# Side-chain swaps in a minibinder against a bacterial cupin

A loop lysine, with its long hydrocarbon stem and charged tip, stood out in the site addressed on this bacterial cupin. Near it lay a histidine, a proline-rich loop and a glutamate on a strand. No binding was measured: all structures and outcomes described here were computational predictions.

Target sequence: MLPARLIKPLFFATLCTSLLGCTHGPQEVQTEQLLKTSHSWDGTAYETYPGTTPELTVLKITIPANTTLKWHTHPMPNVAYVLSGELMVETRSGHQTRLKPGQVLPELVNIPHRGTSGNSPVELIVFYAGAPGLPLSKPD

Starting binder, 64 residues: QQNPNLTYDERNRLYQKQYQREYREMMRQKGGGKSPADSAQDMMFYVQKKMAKEQAREMRRAQQ

Predicted complex (target, then binder):
């Protein structure tokens, strides 16, 4: 005669931890790298910044729809952020790049180029790492 | 004749307006013939060149 053993069933209720809906926007400083380069968009290496007193310029540029700008150069490093619209940029050698809103263009230094807008106006923010006495653009 | 109460940025904006007016007057006297887009970009080149020349003059004066 073996004694009957009563074992109480132990219910392990696995608690589903509900963590849904606990966040409201960013909890910490967030960083997104939009550009880090030593080369312009066509693959040309940047050489130097102007070797004199810095003069920083930021322009907001609006290009009407269906517009091709004239050929020009910049004598200093510059970058363009596309706020809205789409832009095609080309060199005389036939390199082309297309930019959409939120993208940053590492622009050419002393190499002729031009931009063409699409069917909507383009808005750009352009930063120039220049110097006093150095024009931002030159016609080609 | 600089106004001594203007900031650097305010003075540069006044020079930009002055150079834009000069360009428009030059083009009016020549009778036009450029598209509006070409004229706007050519005015920008003129203004940027004039601003750079003025800044170079200011740097030379400050060094003397």

The binder met the target mainly through its second helix. Binder Asp38, Gln41 and Asp42 surrounded target Lys70, while binder Phe45, Gln48, Ala52, Gln55 and Met59 followed the target loop from Pro139 back to Pro132. Binder Tyr8, on the first helix, and Gln55 hydrogen-bonded to target Glu55. Every swap was made in the binder, and each variant was built on and compared with the running best.

## Y15L

For Y15L, the predicted binding verdict was favorable. Neither tyrosine nor leucine at this first-helix position made a lasting contact with the target, so the contacts did not explain the gain. Leucine favors helices and may have steadied the binder's own fold. The swap was carried forward.

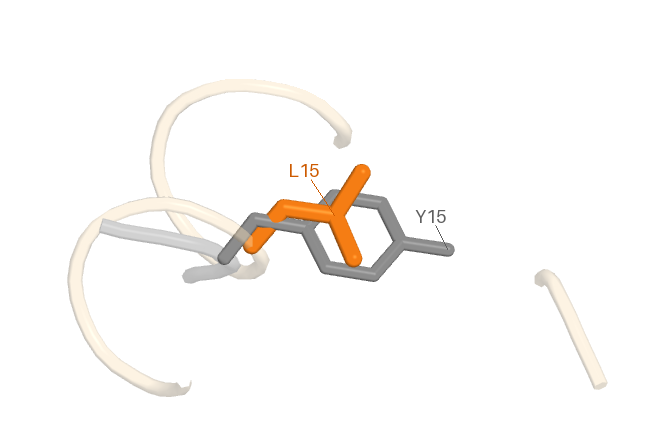
Close-up of Y15L, with the old side chain gray and the new one orange; target residues, blue in these views, are too distant to appear. Here and below, any dashes link polar atoms that lie close in one sampled model; some don't hold up in repeat predictions, and the text doesn't count them.

## K49E

The K49E variant, set against the running best, was predicted to be an equivalent binder. Lysine and glutamate at this second-helix position both only grazed target Pro135, although binder Asp42 gained contact with the stem of target Lys70. Reversing the charge probably mattered little because the residue had no charged partner on the target. Lys49 was retained.

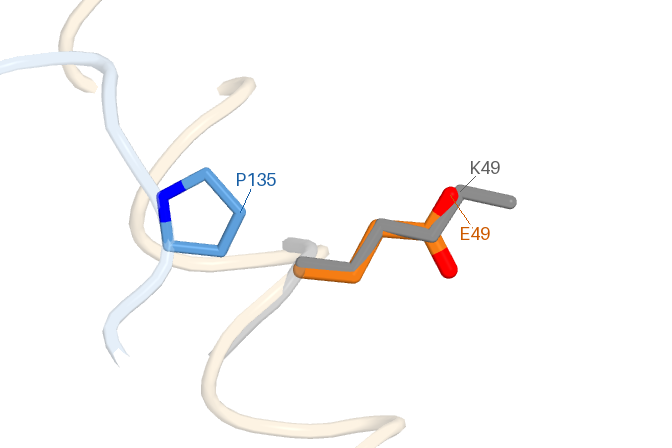
Close-up of K49E beside target Pro135.

## F45M

With F45M in place, the binder was expected to bind far worse. Binder Phe45 had rested against target His72, Ser137, Lys138 and Pro139, bridging two loops, and with methionine the complex could not be modelled reliably. Methionine is hydrophobic but flexible, so the result suggested that this spot needed the shape of a flat, rigid ring. Phe45 stayed.

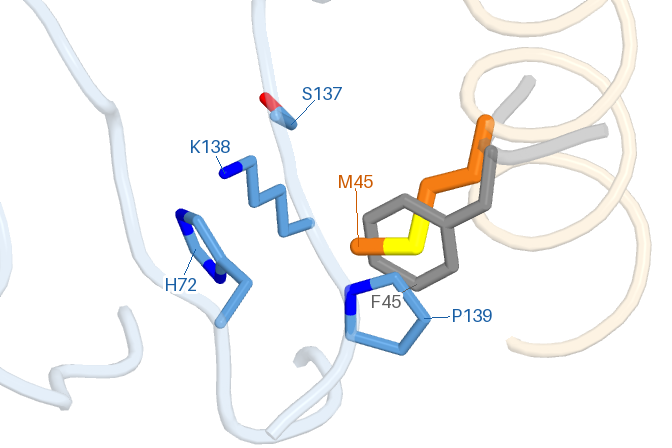
Close-up of F45M with target His72, Ser137, Lys138 and Pro139.

## A52T and A56S

When A52T and A56S were put into the binder, predicted affinity fell steeply. Binder Ala52 had fitted against target Gly133, Leu134 and Pro135, while Ala56 had only brushed Gly133. The variant had no dependable placement on the target. Branched threonine may have crowded this close approach, and both new residues favor helices less than alanine, but their effects could not be separated. Neither was kept.

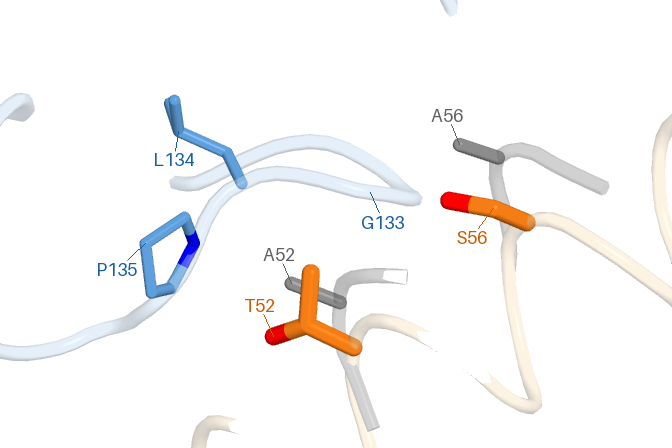
Close-up of A52T and A56S with target Gly133, Leu134 and Pro135.

## F45Y

Engineered into the running best, F45Y greatly loosened predicted binding. Tyrosine kept the ring that had lain against target His72 and Ser137 to Pro139, yet the binder's position became uncertain. The added hydroxyl may have lacked room or a hydrogen-bonding partner, so aromatic character alone appeared insufficient. The swap was discarded.

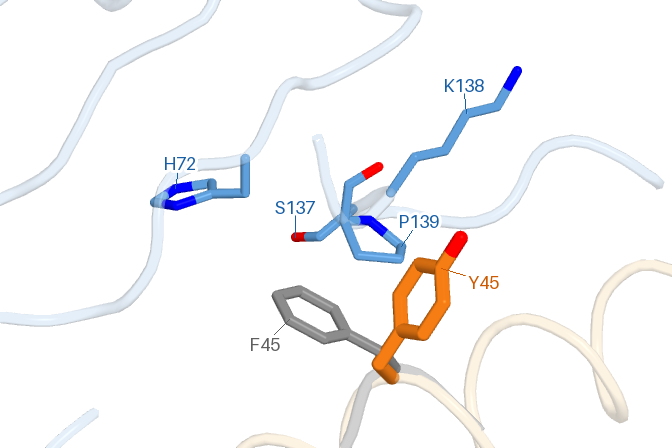
Close-up of F45Y, laid onto the earlier design's pose, with target His72, Ser137, Lys138 and Pro139.

## F45W

For F45W, the computed verdict was unfavorable, though less severely than for methionine or tyrosine. Tryptophan kept contact with target Lys138 and Pro139, reached Lys70 and hydrogen-bonded to Ser137, but lost His72. Binder Gln48 traded its bond to the Ser137 side chain for one to the Leu136 backbone, and binder Ala52 drew away from target Gly133 and Leu134. The larger ring seemed to fit only by disturbing its neighbors, and Phe45 remained.

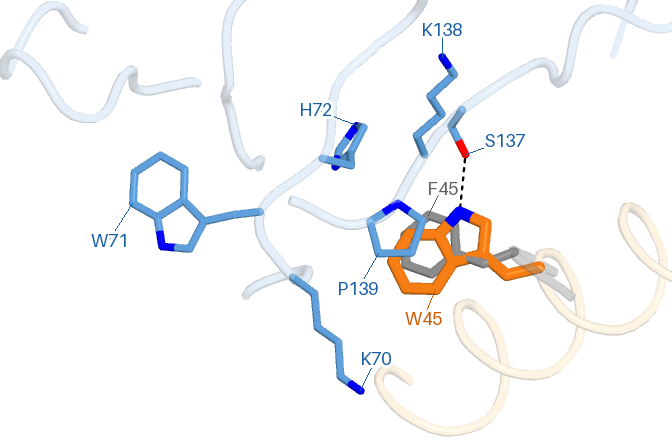
Close-up of F45W with target Lys70, Trp71, His72, Ser137, Lys138 and Pro139.

## Q55H

The Q55H variant was predicted to bind about as well as the running best. Binder Gln55 had lain against target Pro132 and hydrogen-bonded to target Glu55 and the Gly133 backbone. Histidine instead bonded to the Pro132 backbone and leaned on Pro132 and Gly133. Binder Tyr8 and Gln48 gained contacts while Ala52 and Met59 lost some, and these changes may have cancelled out. Gln55 was kept.

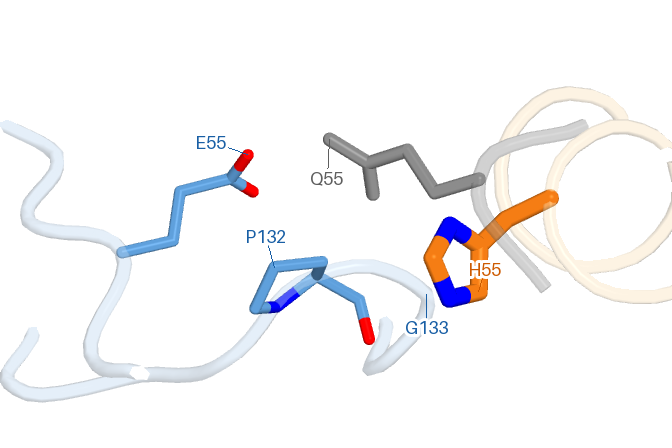
Close-up of Q55H with target Glu55, Pro132 and Gly133.

## N5G and M59L

With N5G and M59L in place, the binder was expected to bind better. Position 5, in a binder loop, had no persistent target contact with either residue. Leucine at position 59 lost methionine's contact with target Pro132, while binder Asp42 settled against the stem of target Lys70. These changes did not clearly account for the gain, and neither swap could be credited alone. Both were carried forward.

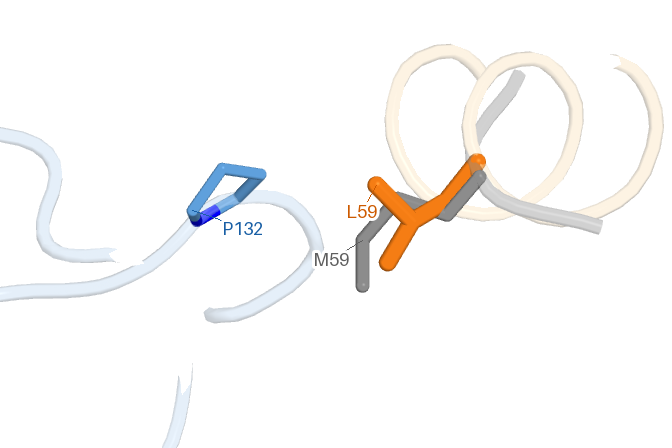
Close-up of M59L beside target Pro132.

## D42E and Q55V

When D42E and Q55V were introduced, predicted affinity dropped sharply, and no trustworthy complex emerged. Binder Asp42 had formed a salt bridge with target Lys70; glutamate kept the charge but placed it farther out. Valine could not make the side-chain hydrogen bonds that binder Gln55 had made to target Glu55 and Gly133. Either change, or both, could have been responsible, and the pair was dropped.

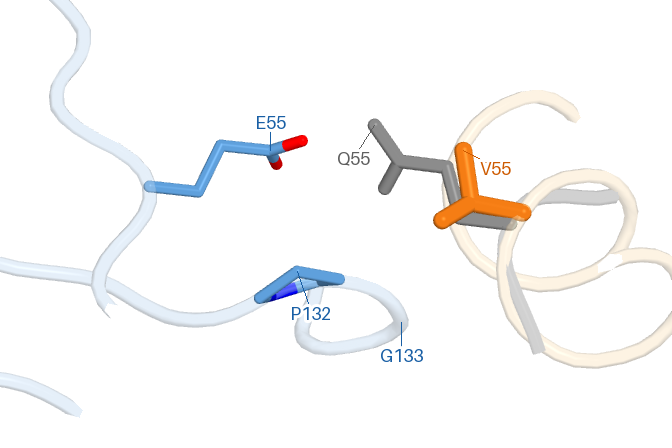
Close-up of Q55V with target Glu55, Pro132 and Gly133.

## D42T and Q48L

Engineered together, D42T and Q48L severely weakened predicted binding and left the binding mode unresolved. Threonine removed the charge that had paired with target Lys70. Leucine might have matched binder Gln48's contact with target Leu136, but not its hydrogen bonds to the backbone and side chain of Ser137. Losing these polar links was a plausible cause, although neither swap was tested alone. Both were set aside.

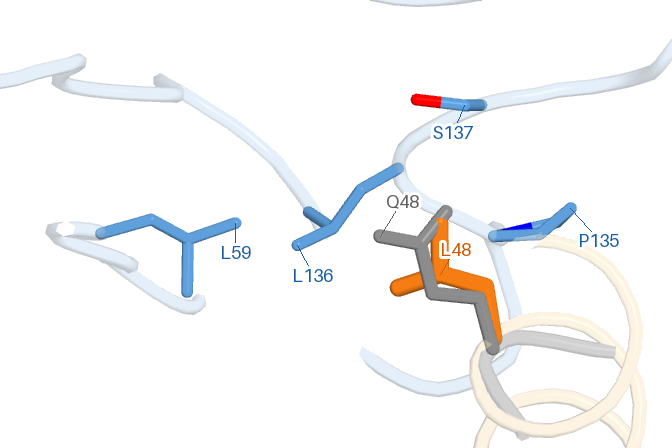
Close-up of Q48L, laid onto the earlier design's pose, with target Leu59, Pro135, Leu136 and Ser137.

## Q41E

For Q41E, the predicted verdict was strongly unfavorable, with no reliable bound arrangement. Binder Gln41 had lain along target Leu69 and Lys70 and hydrogen-bonded to the Lys70 backbone. Glutamate has nearly the same shape, but carries a charge and cannot donate a hydrogen bond. The position seemed to need the neutral amide despite the nearby lysine, and Gln41 stayed.

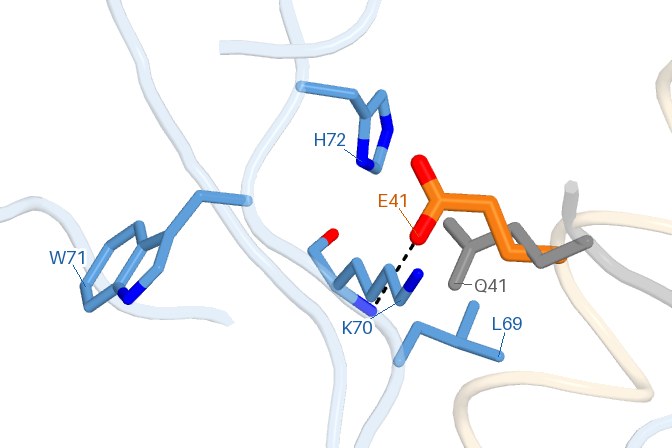
Close-up of Q41E with target Leu69, Lys70, Trp71 and His72.

## Q41R

The Q41R variant was predicted to be a much weaker binder than the running best and could not be placed with confidence. Arginine can donate hydrogen bonds, but it is longer than glutamine and would bring a positive charge close to target Lys70. With both charges poorly tolerated, glutamine's size and neutrality appeared to suit its place beside target Leu69 and Lys70. The swap was not adopted.

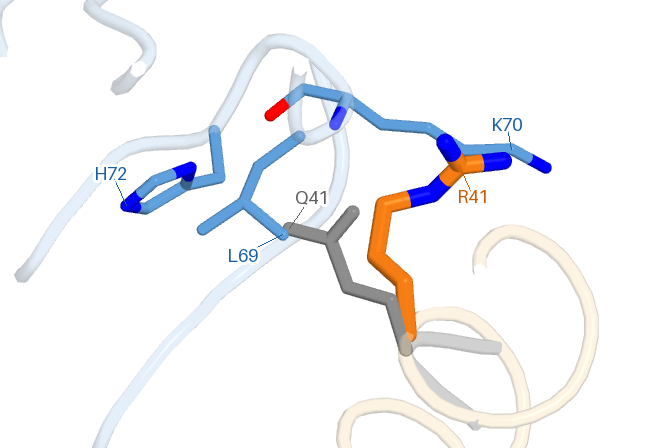
Close-up of Q41R, laid onto the earlier design's pose, with target Leu69, Lys70 and His72.

## A37L and Q41D

With A37L and Q41D in place, expected binding was far poorer and the complex was ill defined. Binder Ala37 had only skimmed target Thr67, and leucine added bulk there. Aspartate replaced the amide bonded to the target Lys70 backbone with a shorter, charged group. The other position 41 variants made Q41D the likelier cause, but A37L was not isolated. Neither was retained.

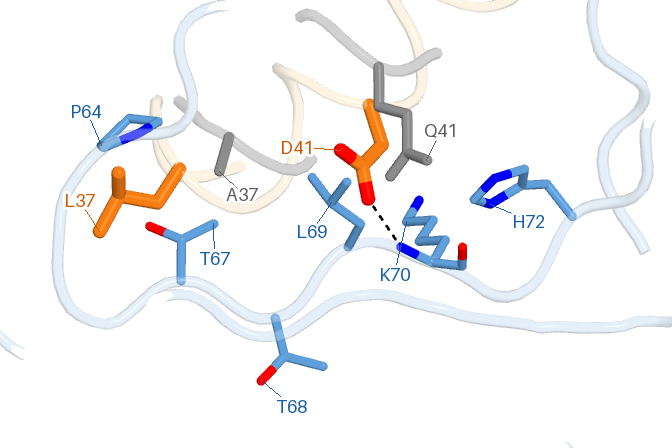
Close-up of Q41D and A37L with target residues including Thr67, Leu69, Lys70 and His72.

## K49E

When K49E was put into the running best, which now also carried N5G and M59L, predicted affinity held. Either side chain again made only glancing contact with target Pro135, supporting the view that this position lay at the margin of the interface. Lys49 was left in place.

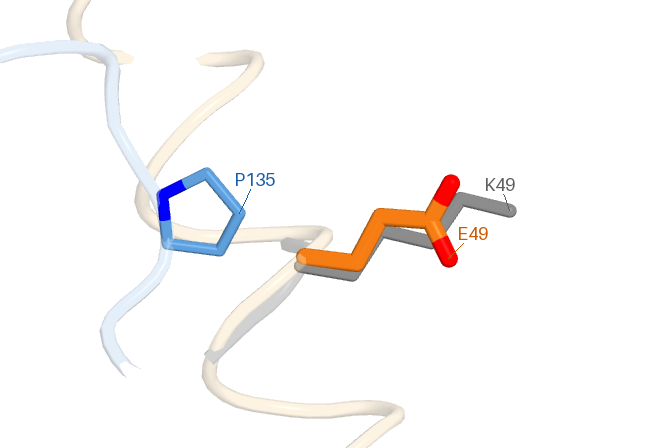
Close-up of K49E next to target Pro135.

## Q55N

Engineered into the running best, Q55N tightened predicted binding. Asparagine kept the hydrogen bond to target Glu55 and the contact with Pro132, but gave up the bond to the Gly133 backbone. Binder Ala52 now made a backbone-to-backbone hydrogen bond with Gly133, and binder Leu59 reached target Thr53. Near target Lys70, binder Asp42 lost its contact with the stem, and the like-charged binder Lys34 was no longer close. The shorter amide may have let the helix settle nearer the loop while preserving the link to Glu55. The swap was carried forward.

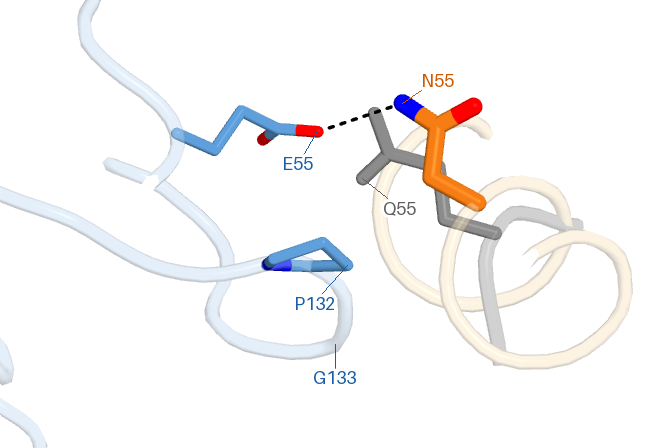
Close-up of Q55N with target Glu55, Pro132 and Gly133.

## A56L

The A56L variant, set against the running best, was predicted to bind equivalently. Binder Ala56 had just brushed target Pro132 and Gly133, whereas leucine sat against Gly133. The position had room for a larger residue, but glycine probably offered too little hydrophobic surface to reward it. Ala56 was retained.

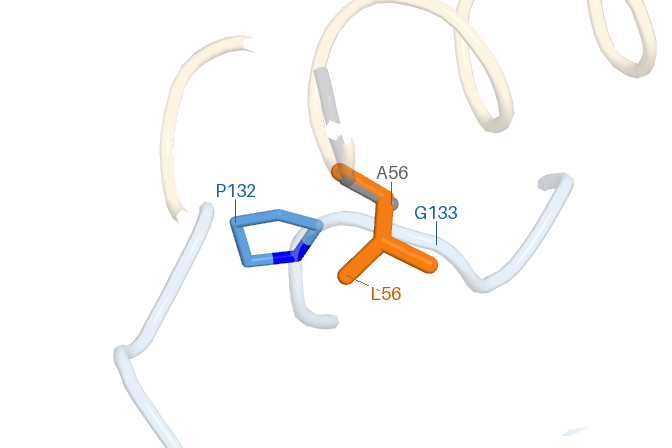
Close-up of A56L with target Pro132 and Gly133.

## The final design and what the target favored

The best design overall carried N5G, Y15L, Q55N and M59L. It was predicted to bind far better than the start, with a confidently modelled interface in which binder Leu59 contacted both target Thr53 and Pro132.

Final sequence: QQNPGLTYDERNRLLQKQYQREYREMMRQKGGGKSPADSAQDMMFYVQKKMAKENARELRRAQQ

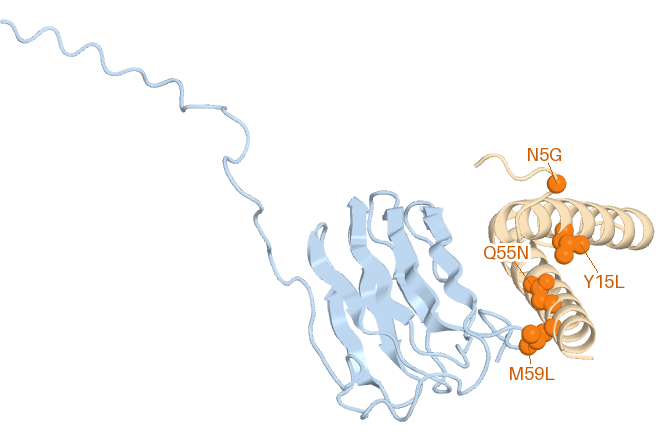
The whole final complex, with the target pale blue, the binder pale orange and the side chains that differ from the start as orange spheres.

The predictions favored a helix running from target Lys70 along the Pro132 to Pro139 loop. The clearest preferences were for phenylalanine at binder position 45, between target His72 and Pro139, and neutral glutamine at position 41, bonded to the Lys70 backbone. At position 55, asparagine did best, linking target Glu55 and Pro132, with binder Tyr8 also bonding to that glutamate.

The models also supported keeping binder Asp38 and Asp42 beside target Lys70, Gln48 bonded to target Ser137, and a small Ala52 against target Gly133 to Pro135. That evidence was less direct, since Asp38 was never varied and the others changed only in paired swaps.

The predictions argued against a charge at position 41, against methionine or larger aromatics at position 45, and, more tentatively, against trading polar links for hydrophobic side chains. Reversing the charge at position 49 or adding bulk at position 56 brought no predicted benefit, whereas the modelled gain from Y15L suggested that positions away from the target also deserved attention.